Mutating an antibody Fv against a sesame S-protein homolog

The target was an S-protein homolog from Sesamum: MRKYEVHVVNNLPERSPSLFVHCASKDQELINSTLSVHADYNWHFTMKFGATTIFFCRFWWGSKDKSFEVFNSKISYLCDWDGEIKDGICAWSVQEDGFYFANQIQPRGLRKMYGWT

The starting Fv (heavy chain H:, light chain L:, each numbered sequentially) was: VH: DVQLQESGPSLVKPSQTLSLTCSVTGDSGDDDYWSWIRKFPGNRLEYMGYVVSGDITYYNPSLKSRISITRDTSKNQYYLDLNSVTTEDTATYYCANDHTGYWGQGTLVTVSA VL: DIVLTQSPATLSVTPGNSVSLSCRASQSVDYLFHWYQQKSHESPRLLIKYATTLESGIPSRFSGSGSGTDFTLSINSVETEDFGMYFCQQIFQLPYTFGGGTKLEIK

In silico complex, binder last:
Amino acid sequence: MRKYEVHVVNNLPERSPSLFVHCASKDQELINSTLSVHADYNWHFTMKFGATTIFFCRFWWGSKDKSFEVFNSKISYLCDWDGEIKDGICAWSVQEDGFYFANQIQPRGLRKMYGWT
Amino acid sequence: DVQLQESGPSLVKPSQTLSLTCSVTGDSGDDDYWSWIRKFPGNRLEYMGYVVSGDITYYNPSLKSRISITRDTSKNQYYLDLNSVTTEDTATYYCANDHTGYWGQGTLVTVSA
Amino acid sequence: DIVLTQSPATLSVTPGNSVSLSCRASQSVDYLFHWYQQKSHESPRLLIKYATTLESGIPSRFSGSGSGTDFTLSINSVETEDFGMYFCQQIFQLPYTFGGGTKLEIK
Repeated sequence: MRKYEVHVVNNLPERSPSLFVHCASKDQELINSTLSVHADYNWHFTMKFGATTIFFCRFWWGSKDKSFEVFNSKISYLCDWDGEIKDGICAWSVQEDGFYFANQIQPRGLRKMYGWT
Repeated sequence: DVQLQESGPSLVKPSQTLSLTCSVTGDSGDDDYWSWIRKFPGNRLEYMGYVVSGDITYYNPSLKSRISITRDTSKNQYYLDLNSVTTEDTATYYCANDHTGYWGQGTLVTVSA
Repeated sequence: DIVLTQSPATLSVTPGNSVSLSCRASQSVDYLFHWYQQKSHESPRLLIKYATTLESGIPSRFSGSGSGTDFTLSINSVETEDFGMYFCQQIFQLPYTFGGGTKLEIK
């Protein structure tokens, strides 16, 4: 069994419109509210061996929106960068031009994964 | 471009299951909310629920244990099943993409003995 | 559930005149709010998304304003093709809900 942390961090400009976030899995609803600038919404879970866990999020920011799987089997491998630690960190940064991913909470390198729609 | 088309029976008897299909063309559908909405006589609209990837669903509590929304990604279709229908379920049923705001043409389903 | 109250229920207008349609929410829905048009025997068409953003392909005579609880759809110089039903929708909280509609008809 592998333990994971998924983080959704609002790194949008201050004084911007509110960011609204709705995240869910098959079994539970997570955040469904605004997320303040610089706030870190996160959750922990354990993925059983052989299981497929998916978390899906939708983001609204003024006239922009985007939805995607913030966690799936492919993303889980990106969260396992040090290989020997049981807890994988899957960190998403919401920015003005899109959505960035890193395998640590305060990353030195971010990978842009998606733009806004 | 996303195009949606509802199909299914126009007449269903009380206590039966209403089953509808939404066929989607132009988009993958994997990263959007695919929903069912119905319009009752008298112009009242009701959001029934959605499905997204990973079989993640939402169902309006008013429909609770009677509703099921499912997908077949190989056919690019999604389905509505509403069991134990009554005449109060008579409505025009729409499938919709919540992201783009596109709705299908709608299909009138009458529940009558 | 969040209740959306549309007023008036029916609005009669002579083509060429301007109108405003009102929708009031029972609690704040921020900007997570849409306007739809539905003509007879057609599906709803998205006009305004996120309270103020005009949907692509919609004529510029349509505009949306408001935030929170009070929303307005404005039609400048109504054309004959604009007659029909108008619905507001909130997408702030599940289940998403719709207003009861305003019928725009020729005077």

All structures and effects on binding described here were predicted by computation, and none was measured in a laboratory.

The first variant had tyrosine in place of H:Asp55 and glutamine in place of H:Ile56. The aspartate had only grazed target Lys26, while the isoleucine had rested against target Ala24, Ser25, Lys26 and Phe56. With both mutations in place, the binder was predicted to fall far short of the starting design, which remained the running best. No reliable binding pose emerged. A polar amide may have suited the isoleucine's niche poorly, but either mutation could have been responsible.

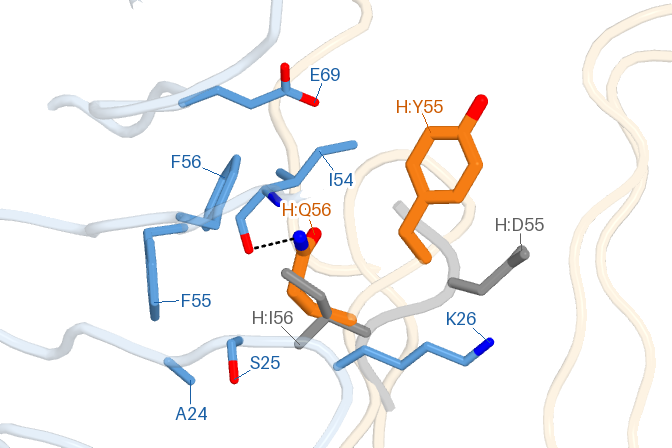
Tyrosine at H:55 and glutamine at H:56 are shown near target Lys26 and Phe56, with old side chains gray, new ones orange and target residues blue. Dashes in these pictures mark polar contacts in a single prediction; the text goes by what most predictions agree on, which may be fewer bonds.

Next came tryptophan in place of both H:Ile56 and L:Phe92, which had lain against the target's Ala24 to Lys26 stretch and Phe20, respectively. After these mutations, the binder was expected to hold the target far more loosely than the running best did. The complex could not be modelled with confidence, so crowding by the larger rings was only a possible explanation.

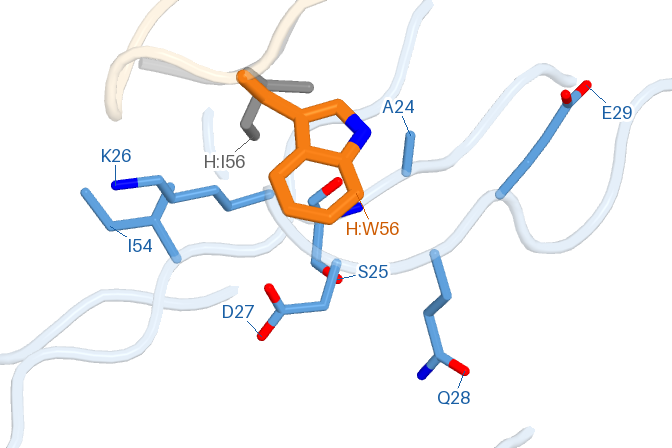
Tryptophan at H:56 is laid onto the earlier pose beside target Ala24 through Glu29.

The third variant put tryptophan in place of H:Val52, a neighbor of target Phe56, and serine in place of H:His99, which had hydrogen-bonded to target Asp65 and touched Thr117. Against the running best, it lost on predicted affinity. The tryptophan reached target Phe56 and Phe68, while the serine only brushed Arg58. H:Asp32 gained a salt bridge to target Arg58 and H:Tyr33 a hydrogen bond to target His22, but H:Ser53 lost its bond to target Glu69. The new contacts apparently did not repay the cost of rearrangement.

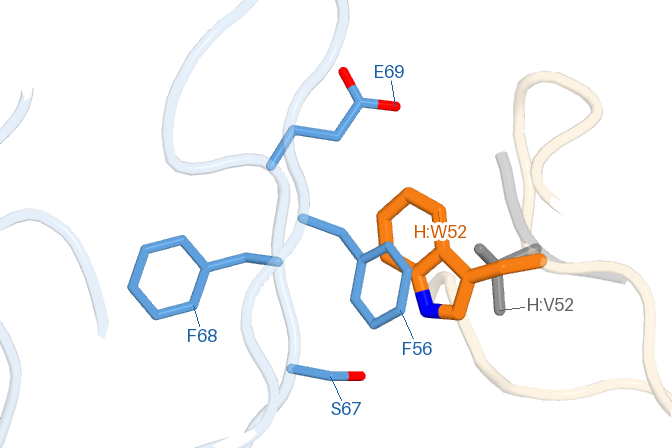
Tryptophan at H:52 is shown with target Phe56, Phe68 and Glu69.

Threonine in place of H:His99 was then tried alone, again removing the partner of target Asp65. According to the prediction, this made the binder better at holding the target, and the variant became the running best. The threonine made only glancing contact with target Arg58 and Ser67, so new contacts did not explain the gain. Perhaps accommodating the histidine had cost more than its hydrogen bond returned.

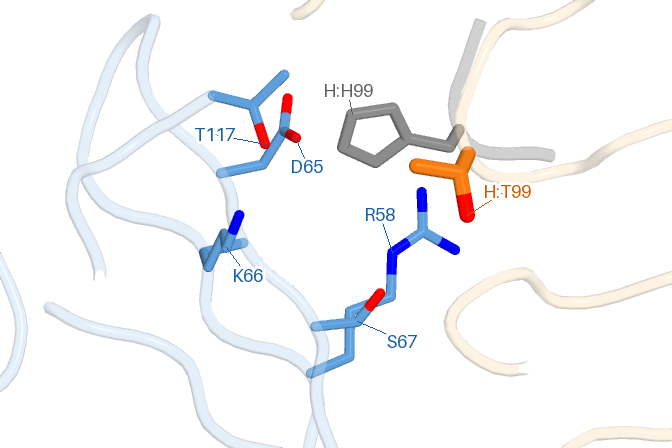
Threonine at H:99 is shown with target Arg58, Asp65 and Ser67.

On this background, valine went in place of L:Thr53, which had touched target Ser63, and phenylalanine in place of L:Leu94, which had scarcely reached target His22. The computed result for binding was a large loss relative to the running best. The valine still met Ser63, the phenylalanine found no lasting partner, and H:Tyr58 picked up target Glu29. These contacts left the loss unexplained, although valine lacks a hydroxyl that may have suited the polar surroundings.

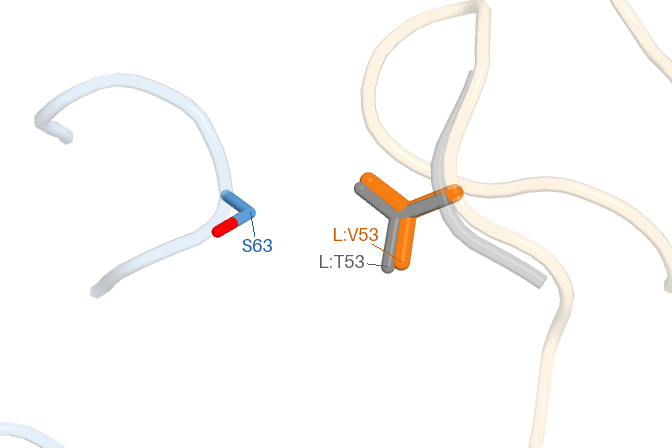
Valine at L:53 is shown beside target Ser63.

Another variant combined tryptophan in place of H:Asp55, which now lay against target Lys26, with glutamine in place of L:Tyr31. The tyrosine had hydrogen-bonded to the target backbone at Ser18, Trp60 and Gly62 and nestled against Phe20, Trp61 and Gly62. Predicted binding deteriorated sharply versus the running best. The tryptophan met target Ile54, but the glutamine made no persistent contact, and L:Asp30 lost target Phe20. Removing a ring that delivered its hydroxyl to the target backbone was the likelier cause, though it was not tested alone.

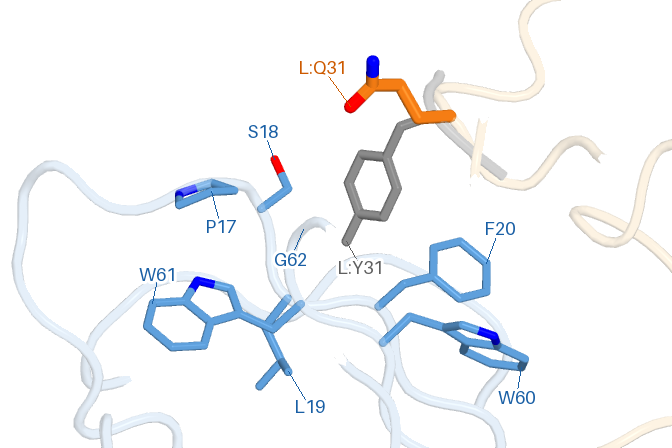
Glutamine at L:31 is shown with target Ser18, Phe20, Trp60 and Gly62.

Asparagine in place of H:Asp31 was paired with arginine in place of L:Phe92. The aspartate had touched target Phe56 and made a backbone hydrogen bond to Ser67, close to the negative charge of Glu69; the phenylalanine had leaned on target Phe20. With these mutations in place, the binder was predicted to outbind the running best, and both were carried forward. The asparagine kept the bond and fitted against target Phe56, Ser67 and Phe68. The arginine still met Phe20, and L:Tyr31 gained packing against target Trp60. Relief of charge repulsion by a neutral amide of similar shape was a plausible reason.

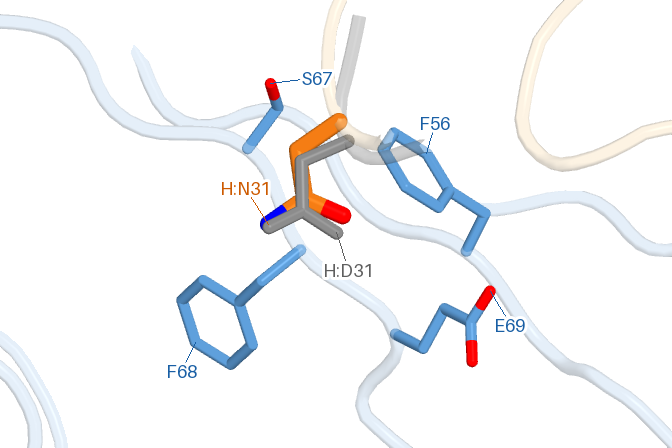
Asparagine at H:31 is shown with target Phe56, Ser67, Phe68 and Glu69.

Phenylalanine in place of H:Tyr50 removed the hydroxyl from a residue that had only skimmed target His22. After this mutation, the modelled binder held the target more loosely than the running best did. The ring still skimmed His22, and H:Ile56 gained contact with target Phe56. Neither accounted for the loss; the hydroxyl may have helped to organize the antibody's own loops.

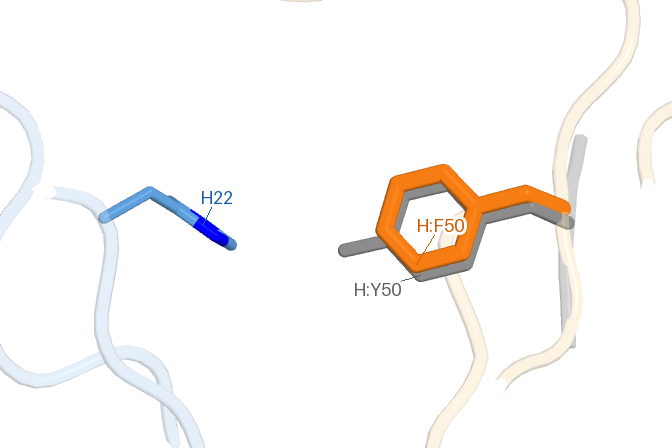
Phenylalanine at H:50 is shown near target His22.

Tyrosine was then put in place of H:Ser53, which had touched target Phe56 and hydrogen-bonded to Glu69. Against the running best, this variant lost on computed affinity. The ring lay against target Ile54 and Glu69, but the hydrogen bond was gone. Tyrosine probably carried its hydroxyl too far out to serve the carboxylate as serine had.

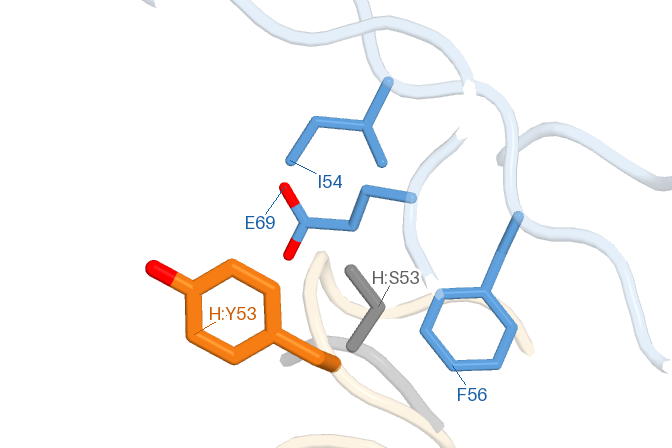
Tyrosine at H:53 is shown with target Ile54, Phe56 and Glu69.

Tyrosine in place of L:Arg92 changed another side chain resting on target Phe20. According to the prediction, the binder was no better or worse at holding the target, and arginine was retained. The tyrosine met Phe20 too, as phenylalanine had earlier. Either a ring or arginine's long side chain seemed adequate, which hinted that the earlier paired gain owed more to H:Asn31.

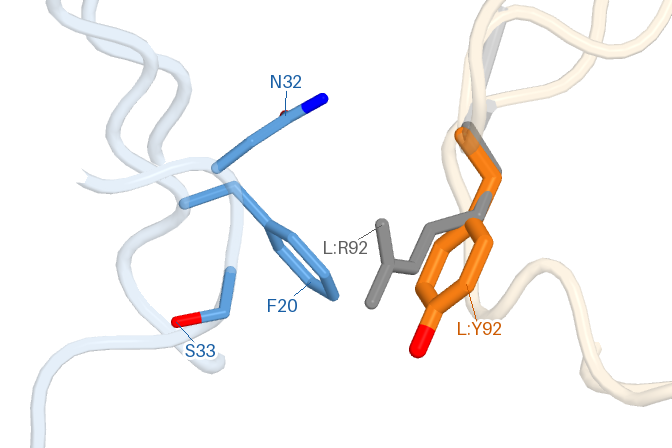
Tyrosine at L:92 is shown with target Phe20, Asn32 and Ser33.

The next variant had leucine in place of H:Ile56, then lying against target Ser25 and Lys26, and aspartate in place of H:Thr99, which had grazed target Arg58. When binding was modelled, the result was a large loss relative to the running best. The leucine kept both contacts and added target Ile54, whereas the aspartate sat close to target Asp65. Repulsion between the carboxylates was a likely cause, although leucine's different branching could have contributed.

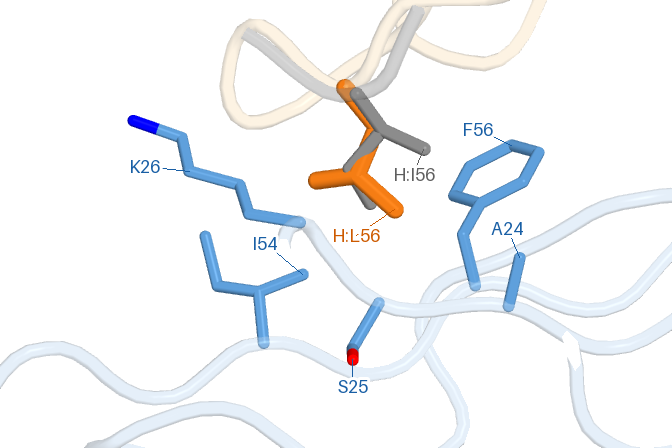
Leucine at H:56 is shown with target Ser25, Lys26 and Ile54.

Serine in place of H:Tyr33 removed a ring that had pressed against target Phe56 and Arg58. Predicted binding held steady versus the running best, which kept its tyrosine. The serine hardly reached Arg58, and H:Asp98 lost its backbone hydrogen bond to that residue. However, L:Tyr96 now bonded to Arg58, while H:Ser53 and H:Ile56 settled against target Glu69 and Phe56, respectively. The neighbors seemed to compensate for the missing ring.

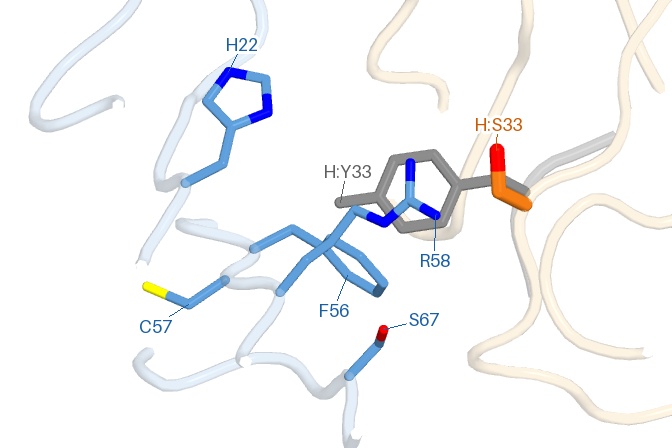
Serine at H:33 is shown with target His22, Phe56 and Arg58.

Asparagine in place of H:Thr99, at the fringe of target Arg58, was combined with leucine in place of L:Phe33, which had no consistent target contact. With both in place, the binder appeared in the prediction to match the running best, and neither was kept. The asparagine hydrogen-bonded to target Ser67 and H:Ile56 reached target Ile54, but H:Asn31 lost its packing against Ser67. These changes may have cancelled out.

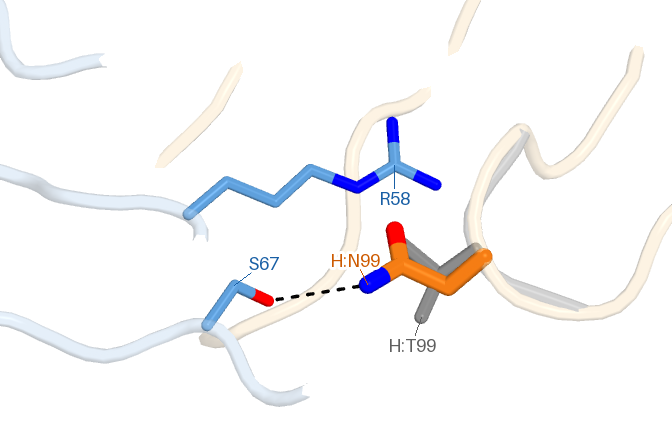
Asparagine at H:99 is shown with target Arg58 and Ser67.

Methionine then went in place of H:Val52, beside target Phe56, and tryptophan in place of H:Ile56, beside target Ser25 and Lys26. After these mutations, the binder was expected to grip the target far more loosely than the running best did. As with the earlier tryptophan at H:56, no dependable pose was found. The recurrence suggested limited room there, though both variants carried a second mutation.

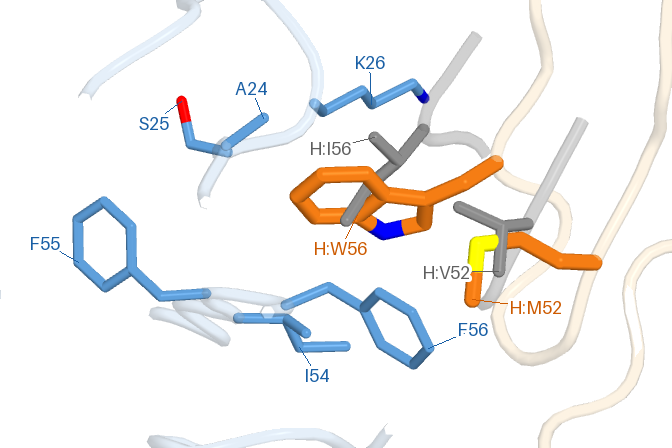
Methionine at H:52 and tryptophan at H:56 are shown with target Ser25, Lys26 and Phe56.

Leucine in place of H:Asn31 came with isoleucine in place of L:Leu32. The asparagine had engaged target Phe56, Ser67 and Phe68, and L:Leu32 had touched target Phe20 and Trp60. Against the running best, this variant lost heavily on predicted affinity. Both new residues kept their aromatic partners, but H:Leu31 lost the packing and backbone bond to Ser67. L:Tyr31 also stopped packing against target Trp60 and Trp61, and L:Ile91 against Trp60. The nonpolar leucine may have suited Ser67 poorly, and isoleucine's branch near the backbone may have displaced its neighbors.

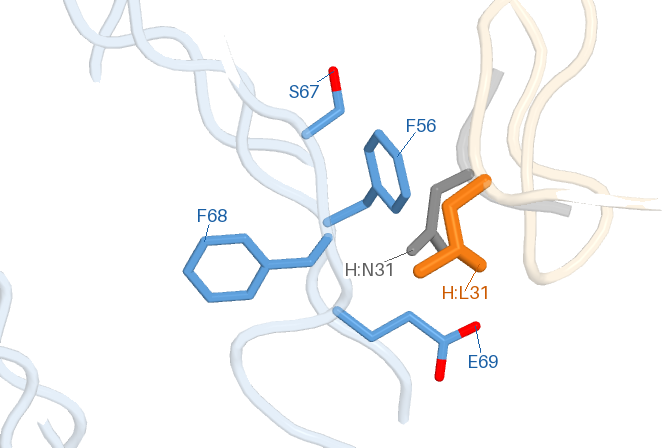
Leucine at H:31 is shown with target Phe56, Ser67 and Phe68.

Tryptophan in place of L:Tyr96 enlarged a residue that had lightly touched target Arg58 and Trp60. According to the prediction, this made the binder worse than the running best at holding the target. Only the faint contact with Arg58 remained. So small a change explained little, though the larger ring may have fitted poorly where the antibody chains meet.

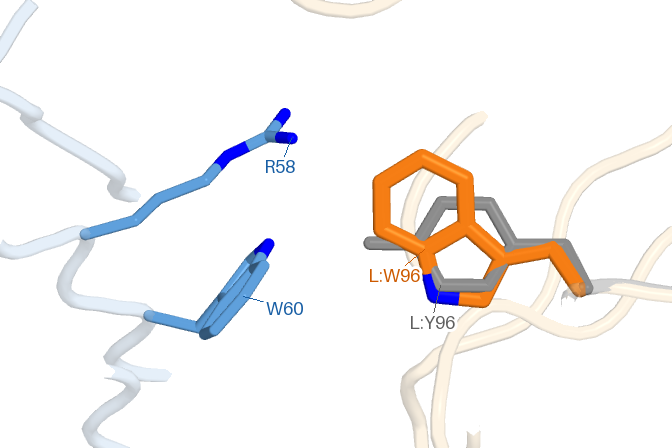
Tryptophan at L:96 is shown with target Arg58 and Trp60.

Leucine in place of L:Tyr31 was joined by proline in place of L:Tyr50. The first tyrosine had bonded to the target backbone at Ser18, Trp60 and Gly62; the second had lain across target Trp60, Ser63 and Asp65 and hydrogen-bonded to Asp65. The computed result for binding was a large loss relative to the running best. The leucine retained only target Phe20, and the proline merely brushed Trp60 and Gly62. L:Arg92 gained a bond to the backbone of target Asn32, but packing was lost elsewhere in both chains. Probably neither replacement could supply a tyrosine's reach and hydrogen bonding, although their separate costs were unknown.

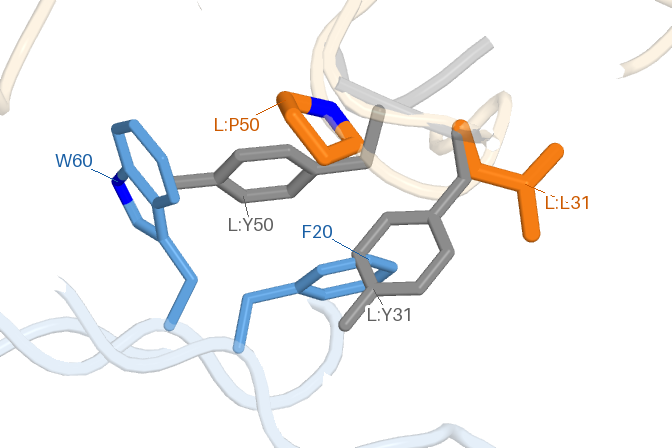
Leucine at L:31 and proline at L:50 are shown with target Phe20 and Trp60, with the old binder laid onto the new pose.

The best design overall carried threonine in place of H:His99, asparagine in place of H:Asp31 and arginine in place of L:Phe92. It was predicted to bind better than the starting design, with a confidently modelled interface. Its sequence was: VH: DVQLQESGPSLVKPSQTLSLTCSVTGDSGDNDYWSWIRKFPGNRLEYMGYVVSGDITYYNPSLKSRISITRDTSKNQYYLDLNSVTTEDTATYYCANDTTGYWGQGTLVTVSA VL: DIVLTQSPATLSVTPGNSVSLSCRASQSVDYLFHWYQQKSHESPRLLIKYATTLESGIPSRFSGSGSGTDFTLSINSVETEDFGMYFCQQIRQLPYTFGGGTKLEIK

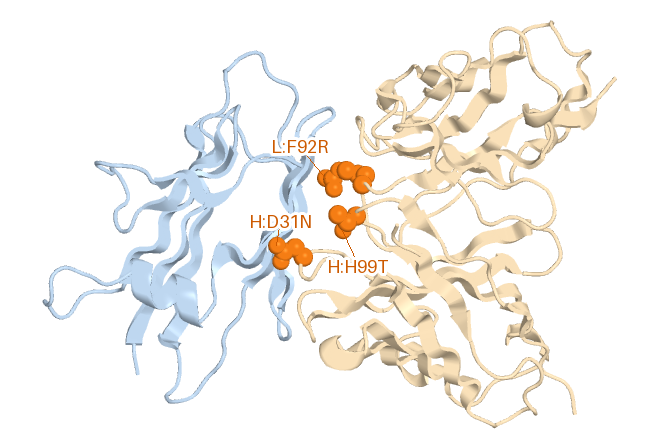
The final complex is shown with the target pale blue, the binder pale orange and the mutated side chains as orange spheres.

Taken together, the predictions favored a light chain that covered target Phe20 and Trp60 while hydrogen-bonding around them. Tyrosines at L:31 and L:50 provided both packing and bonds, supported by the aliphatic L:Leu32 and L:Ile91, while L:92 accepted arginine or tyrosine. Around target Phe56, they favored a neutral amide at H:31, a small hydroxyl at H:53 for target Glu69, and compact nonpolar residues at H:52 and H:56. Position H:99 suited a small, neutral polar residue such as threonine, and the ring of H:Tyr33 was dispensable.

The predictions argued against acidic side chains near target Asp65 or Glu69, added bulk in the loop from H:52 to H:56, and even conservative changes to the lightly engaged H:Tyr50 and L:Tyr96. Because every large predicted loss came from paired mutations, the preferences drawn from those variants were less certain than the ones tested singly.